The target is a thioesterase family protein from Achromobacter.

Target sequence: MPQLTDDTIAAYGVETGWRFGLEFDVRWSELDAFRHVNHRAHLGWFEEVRNAMFLELDYPPFALNGAGPVIRELGVGYDKPIGIATRVVATGKFAWLKNSSFRMEFAVWHQGRVASSHAICVWLCNASGEKVVLSESLRERIHRLYAADDLR

Starting minibinder sequence: DERYTWRARYYTVRDDDGDLWDARVILARREDGSSPRRVLAYAIRDGEPAYAQATYDADDGDLRIRLYPARR

Co-folded model of the target and the binder:
């Protein structure tokens, strides 16, 4: 299931097993007082990756008449600092799906992995906030692109 | 089958009511540098996301962004 270009893999040192990647230019507002990328920036990139992944699946995650992911649990590991005026790639995948919850995994790459993350998401109706079962069509698209484990 | 990496771009856009949105445009970058065939988008105003659709005209390079409010 390849998507990433060879130049992206080589330029950022991306490991095998990631199909989705989103390049970001590091913005001035994302630096701390020591001119390193602050930890909040990583969370923002993961959020943008998550939104983009659902848009790629043709399921806009905040459409009024639909459902979207809500973070129930989030973990982040920070391996290396990132300097200013840098470009990074953040990658994402689905690891497993249950009826109304799923695990996503993320990483940030700049000369190898600099951060990793996981999120346990609950699938909620955007209008009501109530839990919703992932549709079979969305499950099939996720399985086709990410081969996520079906844990129903 | 097709290889690409997404690239984030940030724009300020004005809706039909004159309100400003921070748009996130996500372009498919191919290894050969050819124009993207696929664009994803969404926008944020006052912490509220909206679905947006962007189209990229490869012939003239125009990027058009259409906002769909999440709350309307």
């Amino acid at each position: 299931m390849p998507q990433l270009t060879d130049d992206t893999i080589a330029a950022y040192g991306v490991e095998t097993g990631w199909r989705f990647g989103l390049e970001f230019d590091v913005r001035w507002s994302e630096l701390d007082a020591f001119r390193h990328v602050n930890h909040r920036a990583h969370l923002g990139w993961f959020e943008e990756v998550r939104n983009a992944m659902f848009l790629e699946l043709d399921y806009p995650p905040f459409a009024l008449n639909g459902a979207g992911p809500v973070i129930r649990e989030l973990g982040v590991g920070y391996d290396k600092p990132i300097g200013i005026a840098t470009r990074v790639v953040a990658t994402g995948k689905f690891a497993w799906l249950k009826n109304s919850s799923f695990r996503m995994e993320f990483a940030v790459w700049h000369q190898g992995r600099v951060a990793s993350s996981h999120a346990i998401c609950v699938w909620l109706c955007n209008a009501s906030g109530e839990k919703v079962v992932l549709s079979e069509s969305l499950r099939e698209r996720i399985h086709r692109l990410y081969a996520a484990d079906d844990l129903r | 089958d097709e290889r690409y990496t997404w690239r984030a771009r940030y724009y300020t856009v004005r809706d039909d009511d004159g309100d400003l949105w921070d748009a996130r445009v996500i372009l498919a970058r191919r290894e050969d540098g050819s124009s993207p065939r696929r664009v994803l988008a969404y926008a944020i105003r006052d912490g509220e996301p909206a679905y947006a659709q962007a189209t990229y005209d490869a012939d003239d390079g125009d990027l058009r962004i259409r906002l769909y409010p999440a709350r309307r």

All structures and outcomes here are computed, with each effect taken from a comparison of predicted interfaces rather than a measurement.

Problem: The starting design is the first baseline. Binder Glu2 grazes target Pro2, Ile26 packs on target Ala52, and Pro49 on target Phe62. What do E2D, I26Y and P49H do?

Solution: Computed binding goes up greatly, and this candidate becomes the baseline. Tyr26 packs on target Leu22, Glu48 and Ala52 and hydrogen-bonds to Glu48. His49 keeps the Phe62 contact, while Asp2 has no steady partner. Tyrosine's reach and hydroxyl may explain the gain, though the changes came together.

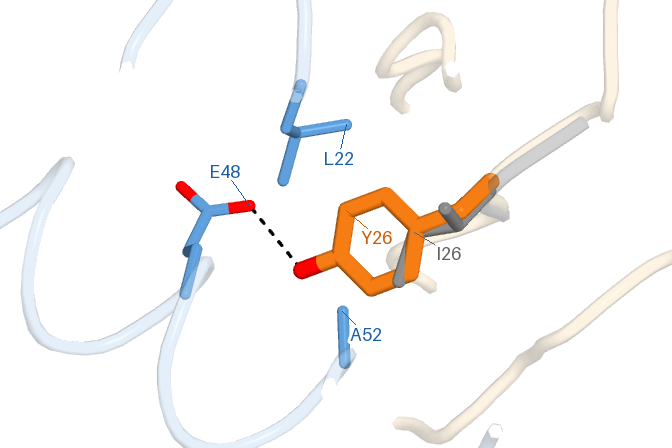
I26Y beside target Leu22, Glu48 and Ala52, with the old side chain gray, the new one orange and target residues blue. Throughout, dashed lines are the polar contacts of just the one model drawn; some don't hold up in repeat predictions, and the text doesn't count them.

Problem: Binder Tyr4, in a loop, brushes target Leu4, Thr5 and Arg19. How does Y4V fare?

Solution: It ranks about the same, so the baseline stays. Val4 forms a backbone hydrogen bond with target Gln3, which needs no particular side chain.

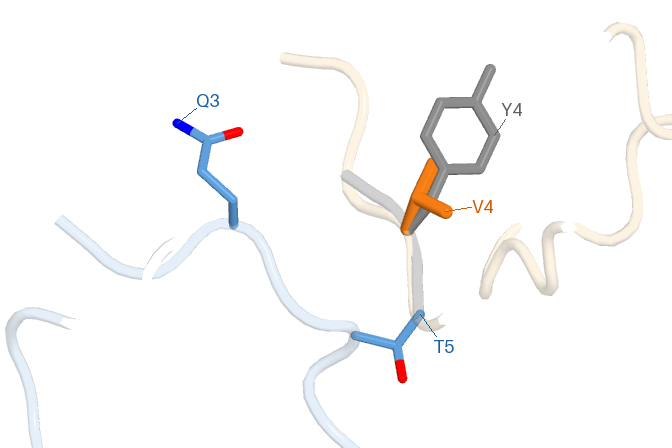
Y4V beside target Gln3 and Thr5.

Problem: Binder Arg29 forms salt bridges with target Asp7 and Glu23 and hydrogen-bonds to Thr8. Binder Ala50 and Arg66 have no steady partners. What follows from R29V, A50I and R66E?

Solution: The candidate is expected to be a stronger binder and becomes the baseline. Val29 grazes target Thr5, Ile50 grazes target Phe62, and Glu66 stays free. Binder Tyr4, Thr5 and Trp6 gain contacts, so the first strand may settle better despite the lost salt bridges.

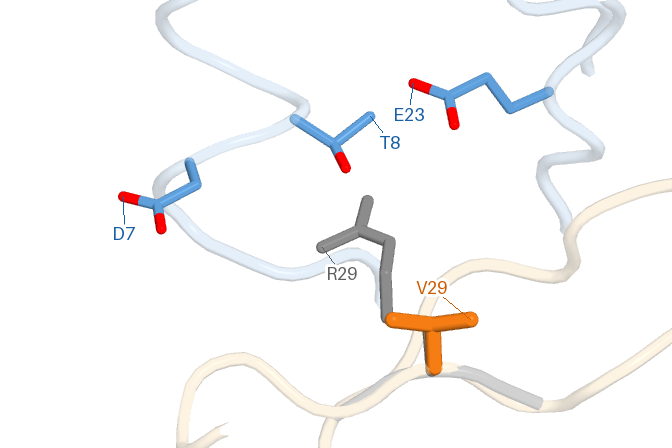
R29V beside target Asp7, Thr8 and Glu23.

Problem: Binder Asp1 has no steady partner, Tyr26 sits on target Leu22, Glu48 and Ala52, and His49 on target Phe62. How do D1E, Y26L and H49Y compare?

Solution: They rank lower and are dropped. Glu1 packs on target Met1 and Tyr49 hydrogen-bonds to target Glu47, but Leu26 loses Glu48, and binder Ala8 loses its backbone bond to target Glu23. Those losses may outweigh the additions.

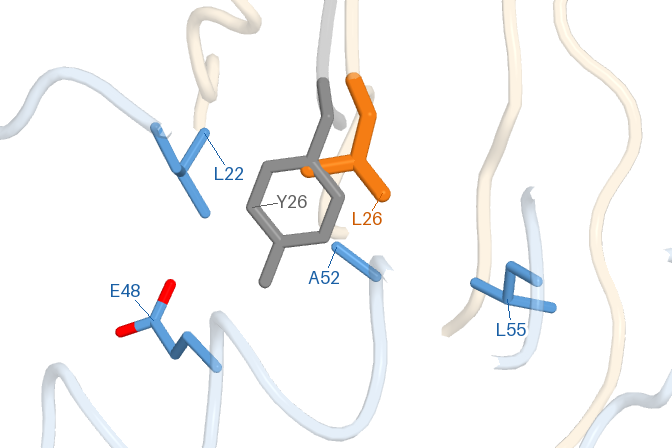
Y26L beside target Leu22, Glu48, Ala52 and Leu55.

Problem: Binder His49 packs on target Phe62. What does H49Y do alone?

Solution: Computed binding holds level, and His49 stays. Tyr49 keeps Phe62 and bonds to target Glu47 without evident benefit. This points to the other changes as the previous candidate's trouble.

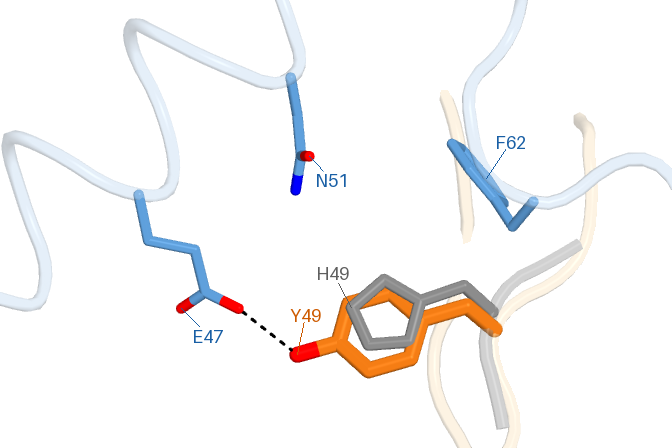
H49Y beside target Glu47, Asn51 and Phe62.

Problem: Binder Arg3 bonds to the target's Leu4 backbone and pairs with its Asp6. Binder Thr5 hydrogen-bonds to target Thr5 and Thr8, and Tyr10 to target Glu48. What about R3N, T5H and Y10E?

Solution: The candidate ranks far lower and is discarded. No reliable placement emerges, so its contacts are unknown. Losing a positive charge near target Asp6 and adding a negative one near Glu48 could both hurt.

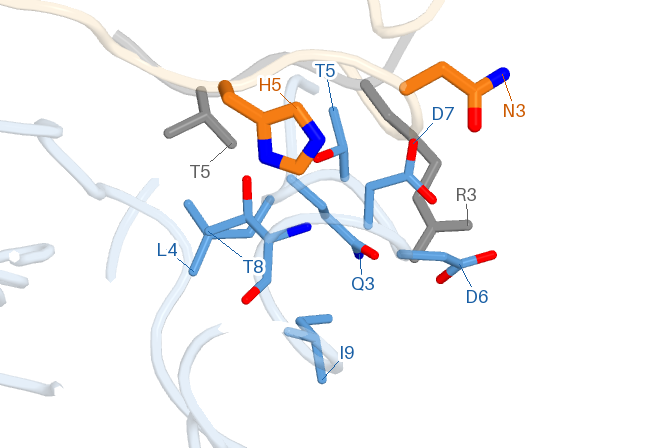
T5H and R3N overlaid on the baseline pose, near target Gln3 through Ile9.

Problem: Binder Arg3 pairs with target Asp6, Arg24 packs on target Glu48, and Val29 grazes target Thr5. How do R3M, R24Y and V29N perform?

Solution: Computed binding goes down sharply, leaving the baseline in place. Tyr24 still packs on Glu48, and Asn29 has no steady partner. Met3 rests on target Thr5 but cannot supply arginine's salt bridge or side-chain hydrogen bond, a plausible part of the cost.

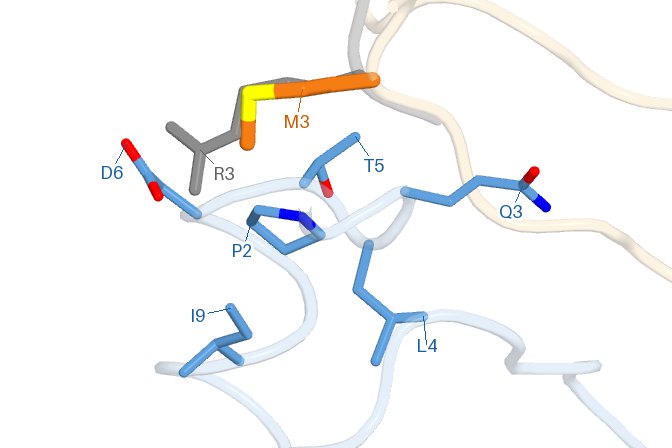
R3M beside target Pro2 through Asp6 and Ile9.

Problem: Binder Trp6 packs on target Phe20, Gly21, Leu22 and Glu56, with backbone bonds to Gly21 and Glu23. Binder Asp2 grazes target Gln3, and Arg72 is free. What do D2M, W6V and R72W bring?

Solution: A much weaker binder is expected, and none is kept. Met2 brushes target Met1, and Trp72 packs on target Pro60 and Ala63. Val6 retains only the Leu22 packing and Glu23 bond, probably being too small for the surface tryptophan covered.

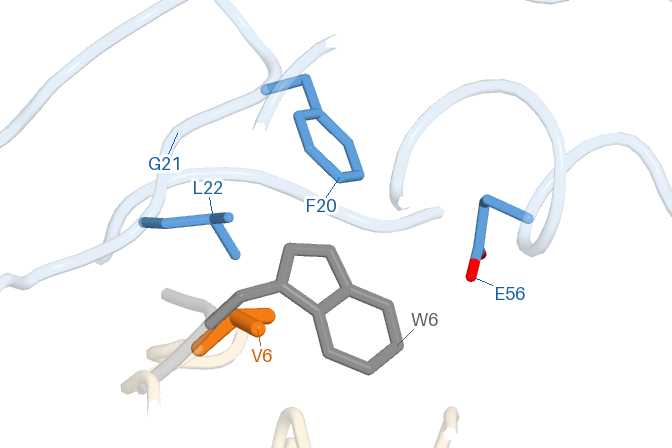
W6V beside target Phe20, Gly21, Leu22 and Glu56.

Problem: Binder Arg24 packs on target Glu48. What is the effect of R24N?

Solution: The ranking is essentially unchanged, as is the baseline. Asn24 only skims Glu48, suggesting that arginine's length and charge matter little here.

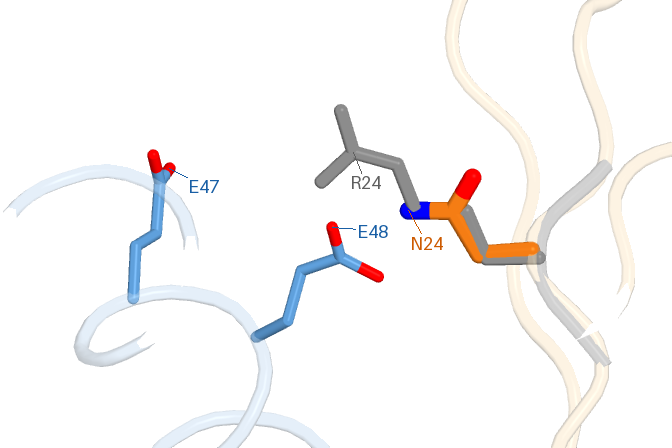
R24N beside target Glu47 and Glu48.

Problem: Binder Tyr4 bonds to target Gln3 and Glu56, Trp6 covers the target's Phe20–Leu22 stretch, and Arg7 pairs with target Glu23. Where do Y4K, W6Y and R7A rank?

Solution: They rank lower and are set aside. Lys4 pairs with target Asp7, and Tyr6 keeps most of tryptophan's contacts while hydrogen-bonding to Glu56. However, Ala7 cannot form a salt bridge, and binder Arg3 loses target Leu4 and Asp6. The new bonds apparently fail to compensate.

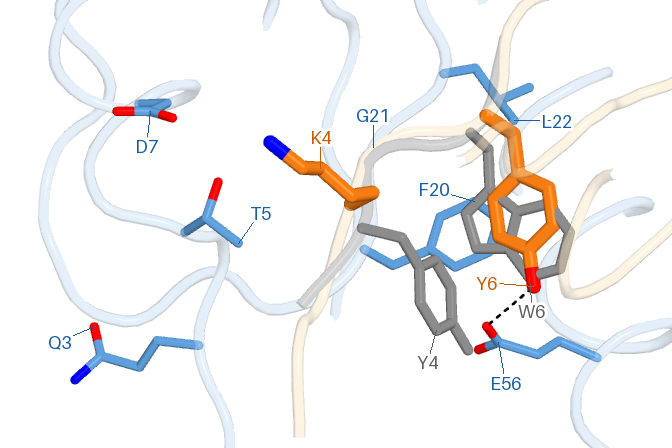
W6Y and Y4K beside target Gln3, Thr5, Asp7, Phe20, Gly21, Leu22 and Glu56.

Problem: Binder Arg72, the last residue, has no steady partner. What does R72L do?

Solution: Computed binding stays about level, and the change is not kept. Leu72 packs on target Leu64, but a contact from a presumably mobile chain end may be worth little.

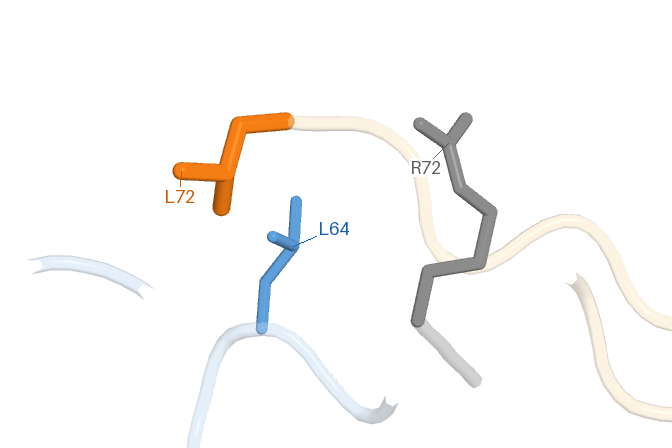
R72L beside target Leu64, with the old binder overlaid on the new pose.

Problem: Binder Tyr26 bonds to target Glu48, and Leu40 packs on target Leu55 and Glu56. Binder Tyr42 bonds to target Asn51 and packs on Leu55 and Phe62. How do Y26N, L40V and Y42F fare?

Solution: This candidate ranks far lower, with an uncertain pose, and is dropped. Shorter side chains and a missing hydroxyl would plausibly loosen the fit against the target's helix.

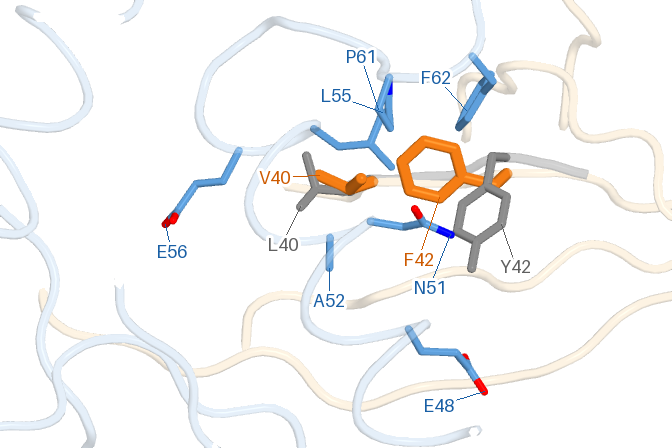
Y42F and L40V overlaid on the baseline pose, near target Glu48, Asn51, Ala52, Leu55, Glu56, Pro61 and Phe62.

Problem: Binder Arg24 touches target Glu48, Arg38 bonds to the target's Glu56 backbone and pairs with its Asp58, and Leu40 packs on target Leu55 and Glu56. What comes of R24T, R38H and L40F?

Solution: Computed binding goes down steeply, and the baseline stands. The model cannot place this candidate with confidence. Histidine lacks arginine's reach and dependable charge, and phenylalanine might crowd the helix.

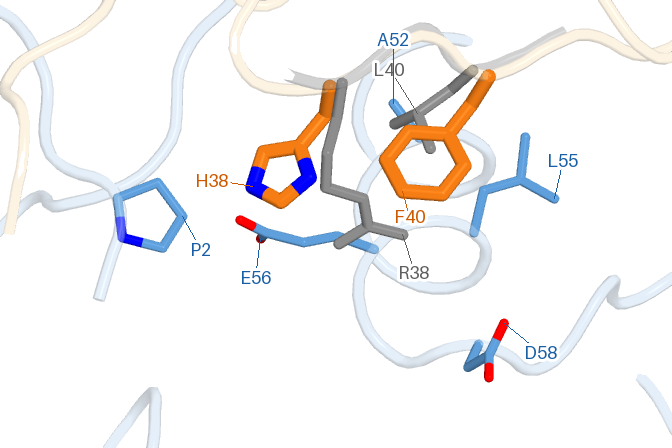
L40F and R38H beside target Pro2, Ala52, Leu55, Glu56 and Asp58.

Problem: Binder Trp6 covers target Phe20 to Leu22, Tyr10 bonds to target Glu48, and Tyr51 packs on target Leu55 and Pro60. What about W6F, Y10W and Y51F, all still aromatic?

Solution: The candidate is expected to be a far weaker binder and is not retained. Phe6 keeps most contacts, Phe51 keeps only Pro60, and Trp10 merely brushes target Arg27. Binder Tyr26 and Tyr42 also lose contacts. Giving up the Tyr10 bond to Glu48 may contribute.

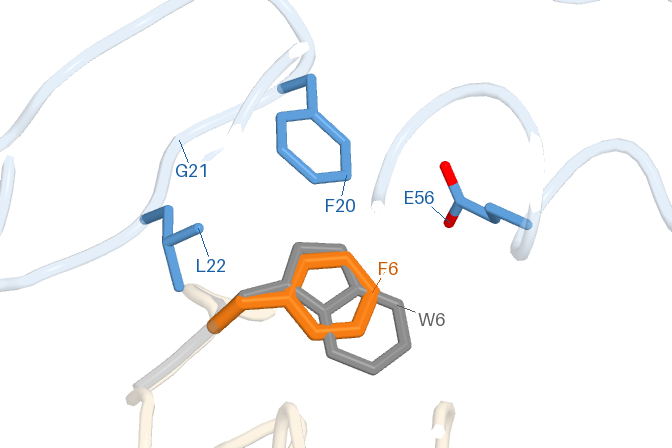
W6F beside target Phe20, Gly21, Leu22 and Glu56.

Problem: Binder Tyr51 packs on target Leu55 and Pro60. How does Y51L compare?

Solution: It ranks higher and becomes the baseline. Leu51 touches only Pro60, so local contacts do not explain the gain. Elsewhere, binder Asp2 bonds to target Gln3 and Tyr4 to target Arg19, perhaps reflecting a small shift in seating.

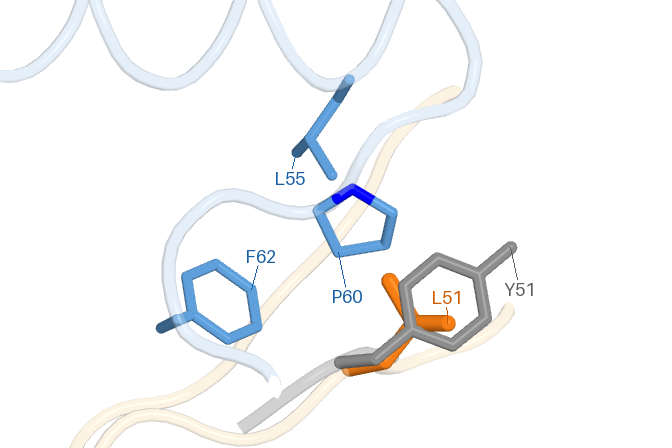
Y51L beside target Leu55, Pro60 and Phe62.

Problem: Binder Arg3 grips target Gln3 through Asp6, Tyr4 bonds to target Gln3, Arg19 and Glu56, and Glu31 bonds to the target's backbone at Asp6 and Asp7. What do R3G, Y4V and E31P do?

Solution: Computed binding goes down, and none carries forward. Gly3 forms a backbone bond with target Gln3, and Val4 with target Arg19 and Gly21, while Pro31 has no steady partner. The side-chain bonds removed were probably worth more.

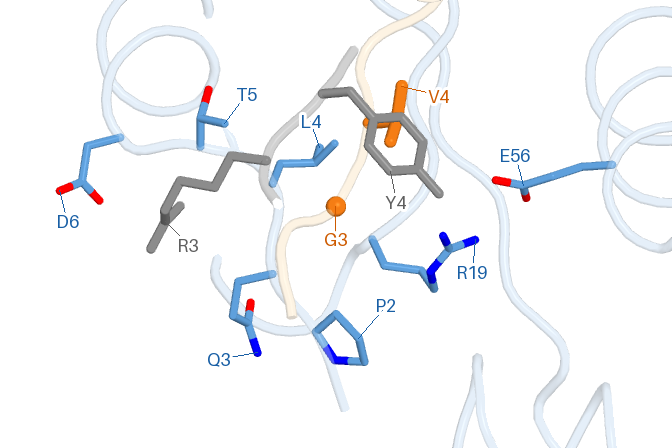
Y4V and R3G beside target Pro2 through Asp6, Arg19 and Glu56.

Problem: Binder Trp6 covers target Phe20 to Leu22, Ala8 bonds to the target's Glu23 backbone and packs on its Phe24, and Tyr10 bonds to target Glu48. How do W6F, A8W and Y10V rank?

Solution: They rank far lower, with no dependable pose, and are discarded. Tryptophan may be too bulky where alanine fitted between the chains, and valine offers no hydroxyl to Glu48.

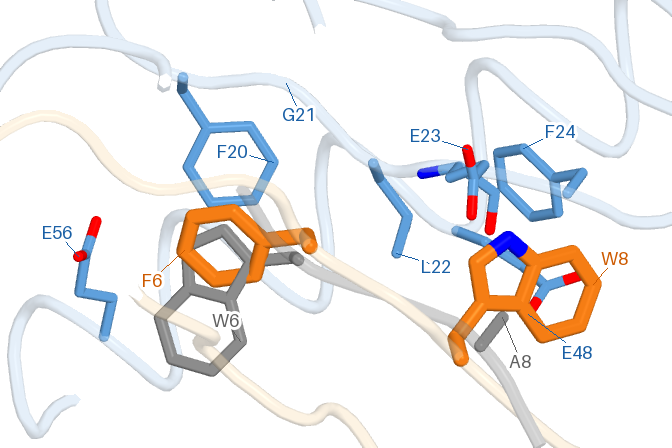
W6F and A8W overlaid on the baseline pose, near target Phe20 through Phe24, Glu48 and Glu56.

Problem: Binder Glu31 packs on target Thr5, Asp6 and Asp7, bonding to the backbone there while lying near Asp7's like charge. What does E31P do alone?

Solution: A weaker binder is expected, so Glu31 stays. Pro31 packs only on target Thr5. Glutamate's hydrogen bonds at the start of this helix seem to outweigh the repulsion.

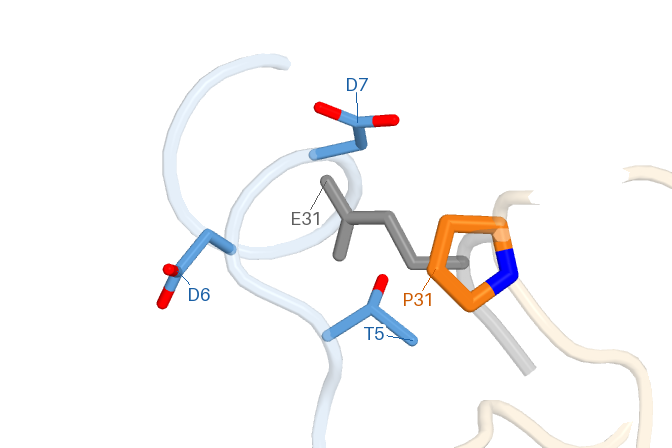
E31P beside target Thr5, Asp6 and Asp7.

Problem: Binder Arg3 packs on target Gln3 and Thr5, bonds to the Leu4 backbone and pairs with Asp6. What does R3G do alone?

Solution: Computed binding goes down, and Arg3 stays. Gly3 only skims target Pro2, Gln3 and Thr5, and binder Asp2 and Tyr4 lose hydrogen bonds too. Arginine probably anchors this loop, consistent with the other replacements here.

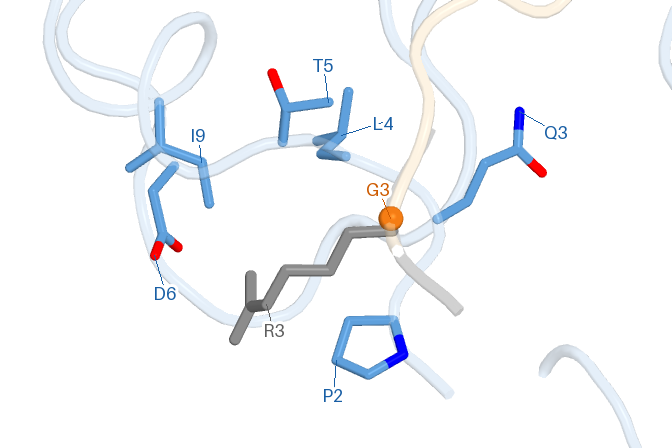
R3G beside target Pro2 through Asp6 and Ile9.

The best design carries E2D, I26Y, R29V, P49H, A50I, Y51L and R66E. It ranks far higher than the start and has a confidently predicted interface.

Final sequence: DDRYTWRARYYTVRDDDGDLWDARVYLAVREDGSSPRRVLAYAIRDGEHILAQATYDADDGDLRIELYPARR

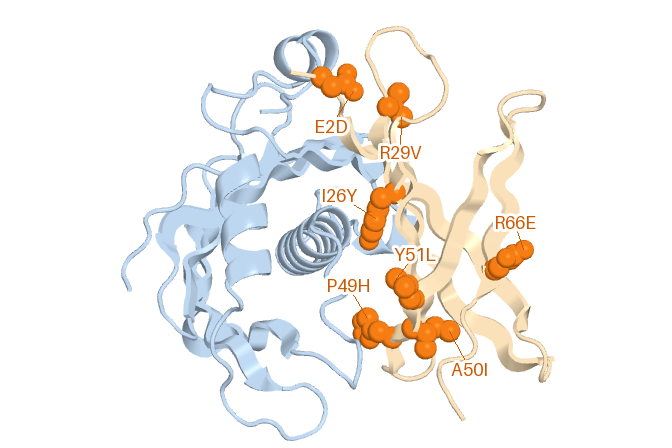
The final complex, with the target pale blue, the binder pale orange and changed side chains as orange spheres.

The predictions favor a binder strand that pairs with the target's backbone at Gly21 and Glu23, with a large aromatic, Trp6, over target Phe20 and Leu22 and a small residue, Ala8, against target Phe24. Along the target's helix, they favor binder Tyr10 and Tyr26 bonding to Glu48, Tyr42 bonding to Asn51, and Leu40 packing on Leu55, with binder Arg38 reaching target Asp58. These preferences are inferred from contacts and grouped changes.

Single changes give firmer support to binder Arg3 and Glu31, whose polar side chains hold the target's N-terminal segment, and to leucine over tyrosine at binder position 51, beside target Pro60. Binder positions 4, 24, 49 and 72 tolerated the single changes tried. The predictions argue against stripping the side-chain bonds at binder positions 3 and 31 and, more tentatively, against shrinking Trp6 or Tyr26 or replacing Tyr10.